Fitting a Helical Minibinder to a Papilio Odorant-Binding Protein

How can a small helical protein hold a surface where oily side chains lie among charged ones? This site on general odorant-binding protein 83a-like, from Papilio, poses that problem, mixing leucine, valine and isoleucine with aspartate, lysine and arginine across helices and loops. All structures and effects described here come from computation, and none has been measured.

The target sequence is MQISAILICLLVIQGSQVHATFKRGILECVEESKVSPQLVLQVTSGNWDVREDYRLKVWALCLLLKAKMMSKDGVFHLDVALTGVPENERRTVDKAIDDCLYKTIHKPEETAWHFLRCYHKNHPKYSFL

The starting minibinder, 85 residues long, is DDEELRRFIDRFRAEIARELERFPDDEELQRSQRRAGVAEQLFAQHLESNSPPERRAETPQSILSELEFLRDRFLELVARLRAAA

Structure prediction before any mutation:
């Protein structure tokens, strides 16, 4: 019973390296950013309306760097973000991503936090977490 | 090299602007213009930076990689728009 459900879930998830990388990064990026683990628990439980915290933005940047969705200098990599998205959904996901990217440059950690929060609040069906 | 990347950015932005003259209300073309604009701003920031030589090479490569993907998507979009016209 429990073993079968776990195995089925693992088989379904095996096709998305970006998703797996995000999951592994949650705790690693807490250590790297020094953000409060309690704050990350709120965010990963679906509460994105937490108080603004610089270390949380560093945590968000750490996640995107590990997934290779952003560079250290703030270049967003759309091809990585679209990996695994079915062709018939790519235009929808492309728009969803664009809605959550700044139109001018910002500091990389600001771009990362804004994207992560905006995307997960507005497009939870396409979550990376 | 920075000079090659500058030429790429200039040509790509000109291509987008030309298609926007034909299809001024297409939201995907407008997004292409915005994203190319952000890439240009990141390139300008790179040129103004005092980064160590080793890091200076990484930034143009990251920008070029993104721009190449954006241009491939742009070409597919233009083909679709022209077929529908």
């Amino acid at each position: 019973m429990q073993i079968s459900a776990i195995l089925i879930c693992l088989l379904v998830i095996q096709g998305s390296q970006v998703h797996a990388t995000f999951k592994r990064g949650i705790l690693e990026c807490v250590e790297e950013s020094k953000v409060s683990p309690q704050l990350v628990l709120q965010v990963t439980s679906g509460n994105w309306d937490v108080r603004e915290d610089y270390r949380l933005k560093v945590w968000a940047l750490c996640l995107l760097l590990k997934a290779k969705m952003m560079s250290k200098d703030g270049v967003f990599h759309l091809d990585v973000a679209l990996t695994g998205v079915p062709e018939n959904e790519r235009r929808t996901v492309d728009k969803a991503i664009d809605d959550c990217l700044y139109k001018t440059i910002h500091k990389p950690e600001e771009t990362a936090w804004h994207f992560l929060r905006c995307y997960h609040k507005n497009h939870p069906k396409y979550s990376f977490l | 090299d920075d000079e090659e990347l500058r030429r790429f950015i200039d040509r790509f932005r000109a291509e987008i602007a030309r298609e926007l003259e034909r299809f001024p209300d297409d939201e995907e073309l407008q997004r292409s213009q915005r994203r190319a604009g952000v890439a240009e701003q990141l390139f300008a920031q790179h040129l103004e930076s005092n980064s160590p030589p080793e890091r200076r090479a990484e930034t143009p490569q990251s920008i070029l990689s993104e721009l190449e993907f954006l241009r491939d998507r742009f070409l597919e979009l233009v083909a679709r728009l022209r077929a529908a016209a």

The binder meets the target with its second helix, including positions 28 to 45, and its third, including positions 58 to 80. Every substitution is made in the binder, and each design is built on and compared with the running best, which is initially the starting sequence.

Does Phe69→Val leave binding intact? No, it is predicted to impair binding severely. From the third helix, the phenylalanine ring rests against the target's Leu78, Asp79 and Leu82, whereas valine reaches only Asp79. The binder's Arg73 picks up a contact with Leu78, but this apparently cannot replace a broad ring covering two leucines. Phe69 stays.

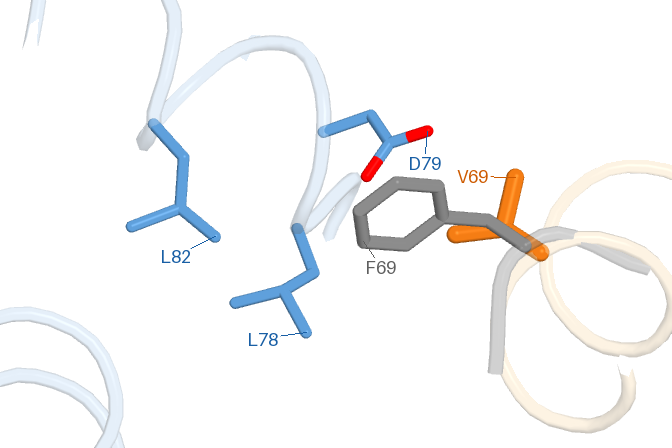
Phe69→Val beside target Leu78, Asp79 and Leu82, with the old side chain gray, the new one orange and target residues blue. The close-ups each come from a single predicted structure, whose polar contacts are dashed; only those that persist from model to model count as bonds in the text.

Does Arg34→Glu/Glu66→Tyr sacrifice binding strength? Yes, the predicted loss is large, and no reliable bound structure emerges. Arg34 forms a salt bridge with target Asp98, hydrogen-bonds to the backbone of Tyr102 and touches Lys103. Glu66 lies against target Val75 and His77 and hydrogen-bonds to the backbone of Leu78. Reversing the first charge could repel Asp98, and a bulky ring could disrupt the second set of contacts, but their effects cannot be separated. Neither is kept.

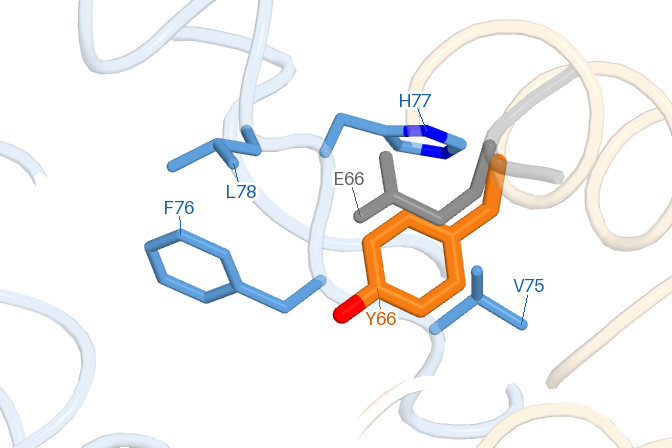
Glu66→Tyr laid onto the earlier pose, with target Val75, Phe76, His77 and Leu78.

What does Glu28→Asp do to affinity for the target? It sharply reduces predicted affinity and leaves the binder's placement uncertain. Glu28, on the second helix, forms a salt bridge with target Arg91. Aspartate has the same charge but is one carbon shorter and less favorable in a helix, so reach or helix stability may be at fault. Glutamate remains.

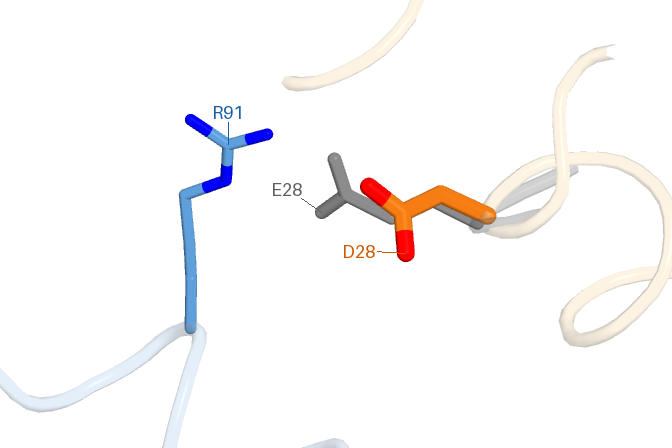
Glu28→Asp laid onto the earlier pose, with target Arg91.

Does binding survive Arg31→Tyr/Arg55→Gln? No, it is predicted to be much weaker, with no dependable model of the complex. Arg31 lies along target Lys95 and Asp98, while Arg55 has no consistent contact with the target. The pair removes two positive charges, but the contacts do not reveal why it fares so poorly, and neither substitution can be blamed individually. The running best is unchanged.

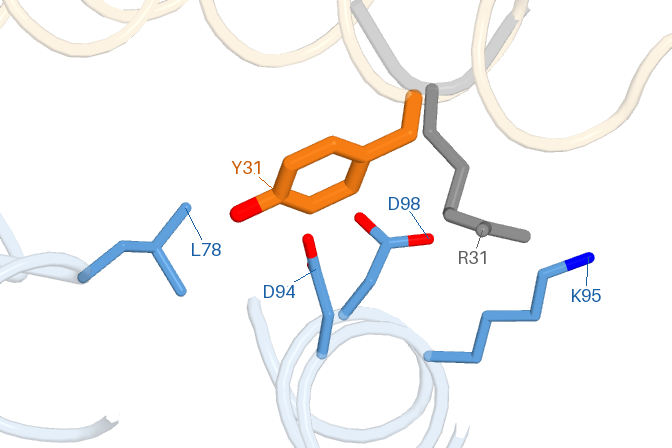
Arg31→Tyr with target Leu78, Asp94, Lys95 and Asp98.

Does Glu27→Asp/Glu66→Tyr cost binding strength? Yes, a great deal in the prediction, which settles on no clear arrangement. Glu27 only grazes target Lys95, whereas Glu66 is closely engaged with target Val75, His77 and Leu78. Tyr66 has now appeared in two poor designs, making it a suspect, though it has a companion substitution both times. Both glutamates stay.

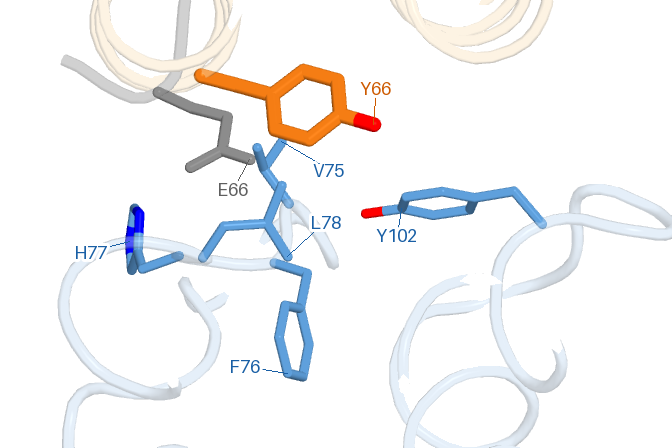
Glu66→Tyr with target Val75, Phe76, His77, Leu78 and Tyr102.

How does Leu70→Phe affect affinity? Computed affinity falls steeply, and the bound position becomes doubtful. Leu70, on the third helix, just brushes target Leu78, so a larger hydrophobic group might seem a way to add contact. The ring may instead crowd the interface or disturb the binder's own packing, although the contacts cannot settle this. Leucine is retained.

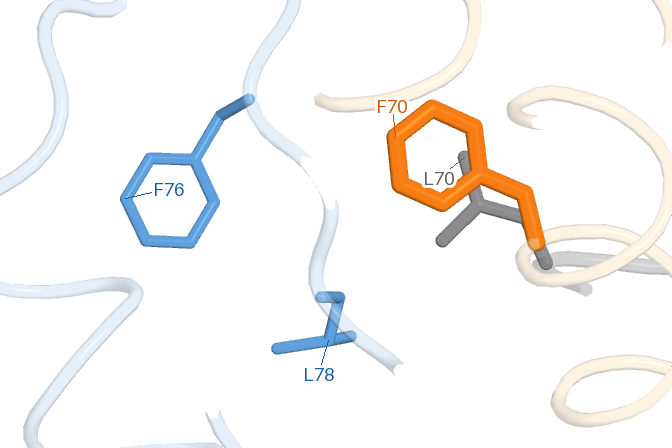
Leu70→Phe laid onto the earlier pose, with target Phe76 and Leu78.

Does Glu27→Leu/Phe69→Tyr leave binding intact? No, modelled binding is badly impaired, and no trustworthy complex results. Tyrosine preserves the ring that covers target Leu78 and Leu82, but adds a hydroxyl that could be costly to bury there. Leucine meanwhile removes a charge from the edge of the interface, near target Lys95. Either could be responsible, and both are dropped.

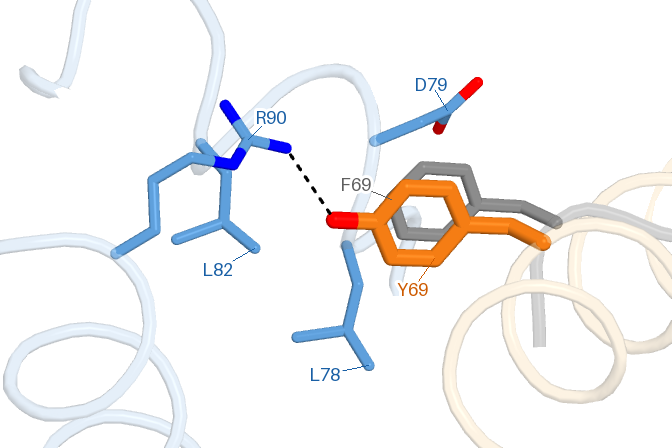
Phe69→Tyr with target Leu78, Asp79, Leu82 and Arg90.

Is binding strength sacrificed by Ile63→Val/Arg80→Ile? Yes, predicted strength drops heavily, without a convincing docked structure. Ile63 makes only glancing contact with target Val75, and valine shortens it further. Arg80 sits near target Arg91, so removing its charge might be expected to relieve repulsion, but no benefit shows in this pair. Both new residues branch close to the backbone, which can be unfavorable in a helix. The starting design remains the running best.

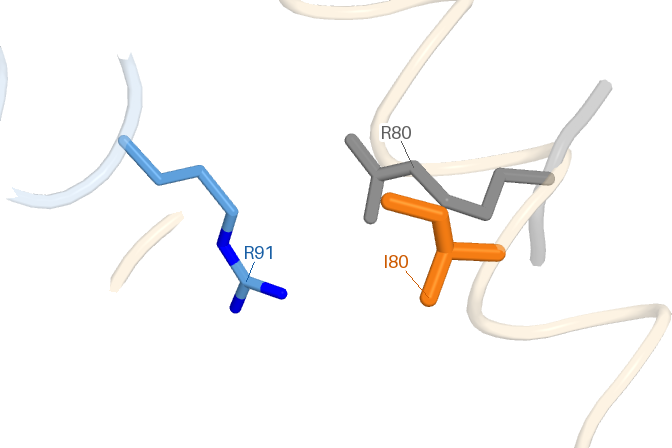
Arg80→Ile with target Arg91.

What does Arg55→Gln/Ile63→Leu do to affinity? It raises predicted affinity. Position 55 has no lasting contact with the target as either residue. Leu63, however, sits firmly against target Val75, which isoleucine only skims, while the binder's Arg35 gives up its contact with target Leu78. Leucine branches farther from the backbone and suits helices well, so a better hydrophobic fit is a plausible explanation, though this comparison cannot divide the credit. Both substitutions are carried into the new running best.

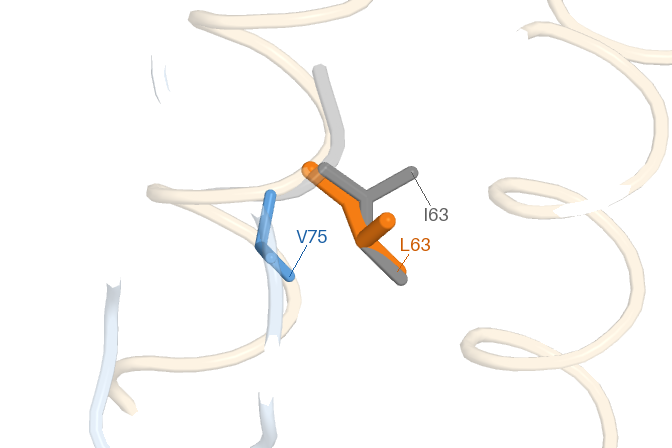
Ile63→Leu with target Val75.

Does Arg31→Tyr, made on this background, leave binding intact? Yes, and it is predicted to improve it. Tyrosine keeps arginine's contacts with target Lys95 and Asp98 and adds a hydrogen bond to Asp99, suggesting that a flat ring with a polar tip suits this charged helix. Nearby, the binder's Arg73 gains a salt bridge to Asp98 as Arg34 loses its own, and its Glu27 comes close to the similarly charged Asp99. This design becomes the running best. It differs from the poorly performing Arg31→Tyr/Arg55→Gln only by Leu63, so the computed value of a substitution can depend strongly on the rest of the sequence.

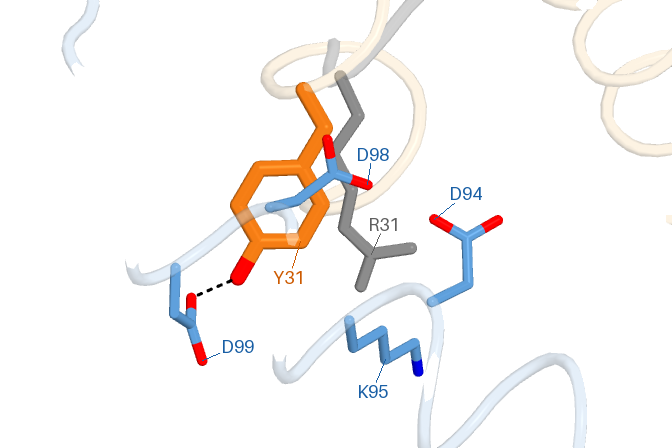
Arg31→Tyr with target Asp94, Lys95, Asp98 and Asp99.

Does Phe69→Val sacrifice strength with Tyr31, Gln55 and Leu63 in place? Yes, the predicted loss is again large, and this time the binder has no well-defined position. Gains elsewhere apparently do not free it from needing to cover target Leu78 and Leu82. Phenylalanine is kept.

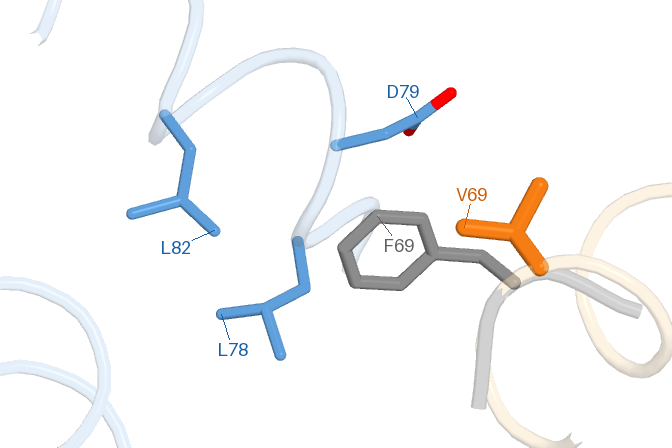
Phe69→Val laid onto the earlier pose, with target Leu78, Asp79 and Leu82.

What happens to affinity with Glu66→Asn? It is predicted to fall greatly, and the complex becomes uncertain. Glu66 lies near target Asp79, so a neutral residue might ease repulsion. Yet the shorter asparagine may be unable both to lie along target Val75 and His77 and to reach the backbone of Leu78, and it is also a poorer helix former. Those advantages of glutamate seem to outweigh the nearby like charge, and it stays.

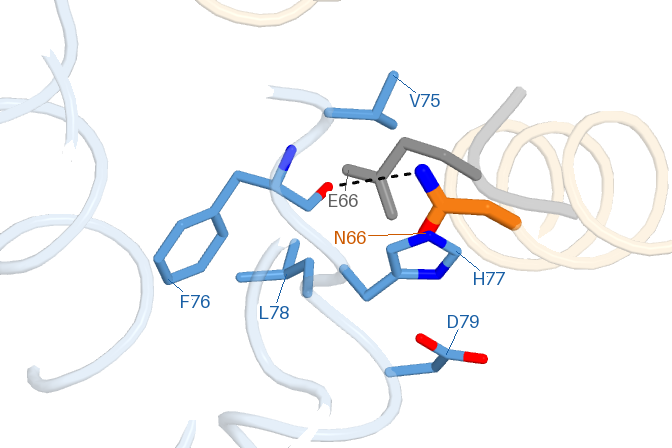
Glu66→Asn with target Val75, Phe76, His77, Leu78 and Asp79.

Does binding hold up under Ala39→Leu? No, it is much weaker in the prediction. Ala39, on the second helix, makes no consistent target contact, and leucine gains only a faint one with target Val75. Meanwhile the binder's Tyr31 loses contact with target Lys95, and its Arg35 loses a hydrogen bond to the backbone of target Tyr102. Glu27 moves clear of target Asp99, to no evident benefit. The added bulk probably shifts the helix away from its other partners, and alanine remains.

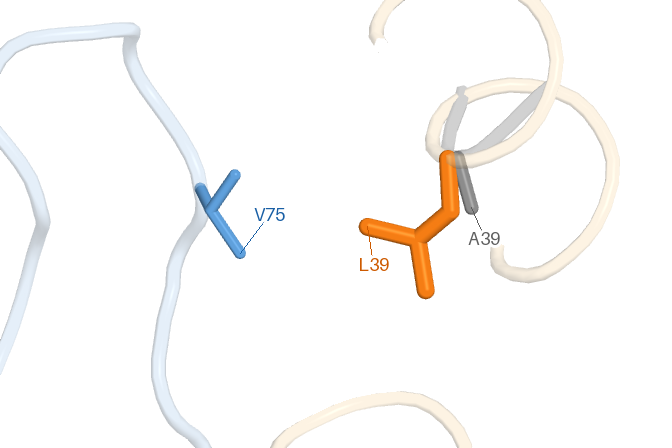
Ala39→Leu with target Val75.

Does Gln45→Ala/Glu66→Asn give up binding strength? Yes, computed strength is far lower, with no credible bound arrangement. Gln45 rests against target Ile105, which alanine is probably too short to reach. But Asn66 already causes a large predicted loss alone, so this pair says little about position 45. Neither is adopted.

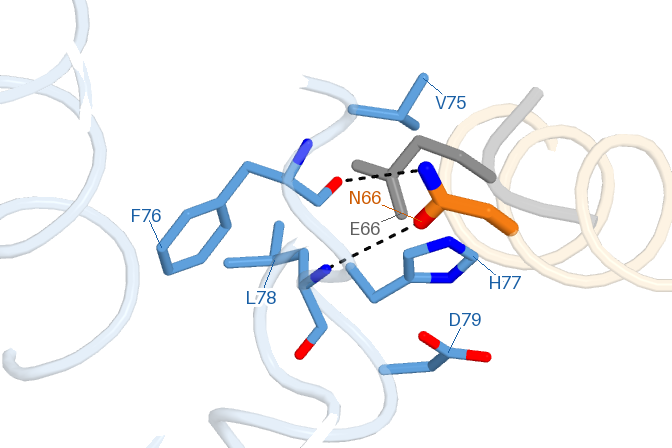
Glu66→Asn with target Val75, Phe76, His77, Leu78 and Asp79.

What does Glu28→Gln/Arg35→Leu do to affinity? It greatly reduces predicted affinity, leaving the mode of binding unresolved. In the running best, Glu28 pairs with target Arg91 and touches Lys95. Arg35 pairs with target Asp98, lies against Leu101 and hydrogen-bonds to the backbone of Tyr102. Neutral replacements can form neither salt bridge, and leucine's side chain cannot donate the hydrogen bond. That is a likely cause, though each position's share is unknown. Both charges stay.

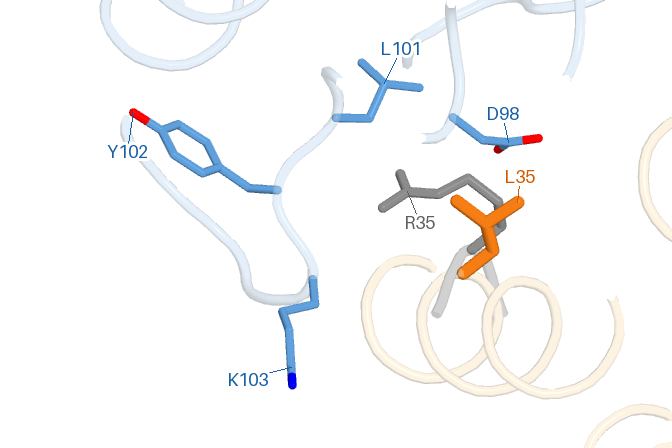
Arg35→Leu laid onto the earlier pose, with target Asp98, Leu101, Tyr102 and Lys103.

Does Gln45→Tyr/Leu63→Tyr leave binding intact? No, the expected impairment is severe, and the binder cannot be placed reliably. Gln45 and Leu63 meet target Ile105 and Val75, respectively, two compact hydrophobic side chains on loops. One or both rings may be too large for the available space. The running best stands.

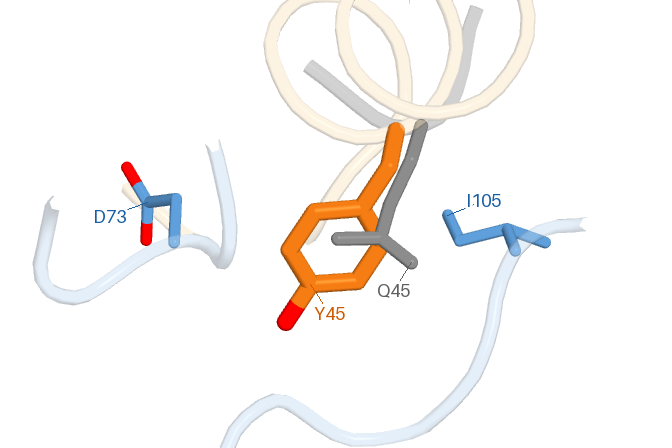
Gln45→Tyr laid onto the earlier pose, with target Asp73 and Ile105.

Does Leu77→Val sacrifice binding strength? No, predicted strength is about the same. Neither residue at this third-helix position makes a steady target contact, which may explain the tolerance. The binder's Glu27 gains a contact with target Lys95 and its Tyr31 gains a hydrogen bond to the same lysine, but these bring no clear advantage. Leu77 is retained.

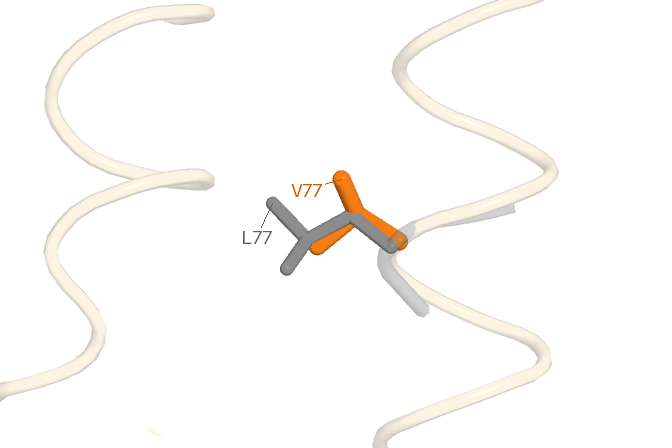
Leu77→Val, with no target residue close enough to be drawn.

How does Ser62→Val/Phe69→Val affect affinity? Predicted affinity drops sharply, and no secure placement is found. Ser62 touches target Val75, where a valine could in principle add hydrophobic contact. However, removing the ring that covers target Leu78 and Leu82 is damaging in both predictions that test it alone. Val62 does not rescue that loss, and its own effect remains unknown. Both are set aside.

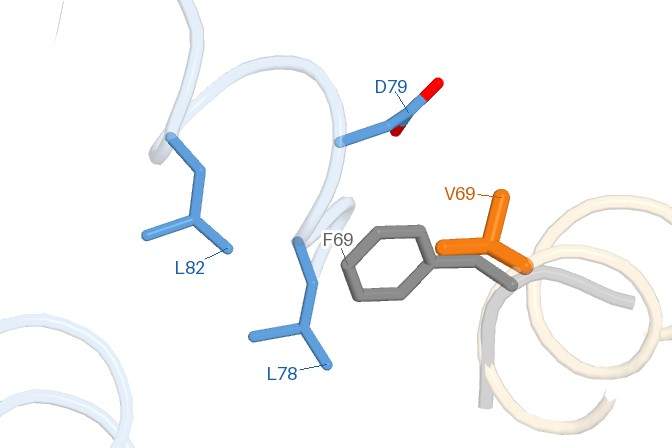
Phe69→Val with target Leu78, Asp79 and Leu82.

The best design overall carries Arg31→Tyr/Arg55→Gln/Ile63→Leu. It is predicted to bind far better than the starting design, and its interface is modelled with confidence.

Its sequence is DDEELRRFIDRFRAEIARELERFPDDEELQYSQRRAGVAEQLFAQHLESNSPPEQRAETPQSLLSELEFLRDRFLELVARLRAAA

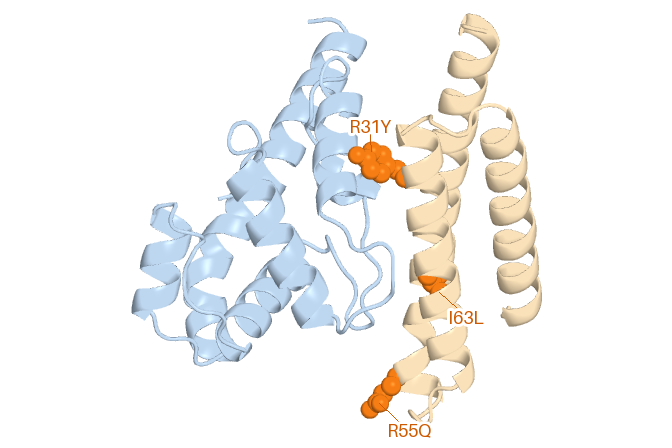
The whole final complex, with the target pale blue, the binder pale orange and the side chains that differ from the start shown as orange spheres.

What, then, does this target want from a binder? Along the third helix, the predictions favor a broad nonpolar ring, Phe69, over target Leu78 and Leu82, and a long acidic side chain, Glu66, reaching past target Val75 and His77 to the backbone of Leu78. They favor leucine at position 63 against target Val75, tested alongside Gln55. Thr59 adds a hydrogen bond to target Asp73, while Val38, Gln41, Leu42 and Gln45 cover the target loop from Lys103 to Ile105, although none of these five is tested alone.

On the charged part of the site, the predictions favor long, complementary side chains: Glu28 for target Arg91, Arg35 for target Asp98 and the Tyr102 backbone, and Arg73 for target Asp94 and Asp98. The case for the arginines rests mainly on their modelled contacts. With Leu63 and Gln55 present, tyrosine is favored at position 31, where it lies along target Lys95 and Asp98 and hydrogen-bonds to Asp99.

The predictions argue against shortening the side chains at positions 28, 66 and 69, against adding bulk at 39 or 70, and against removing a charge merely because a like charge lies nearby.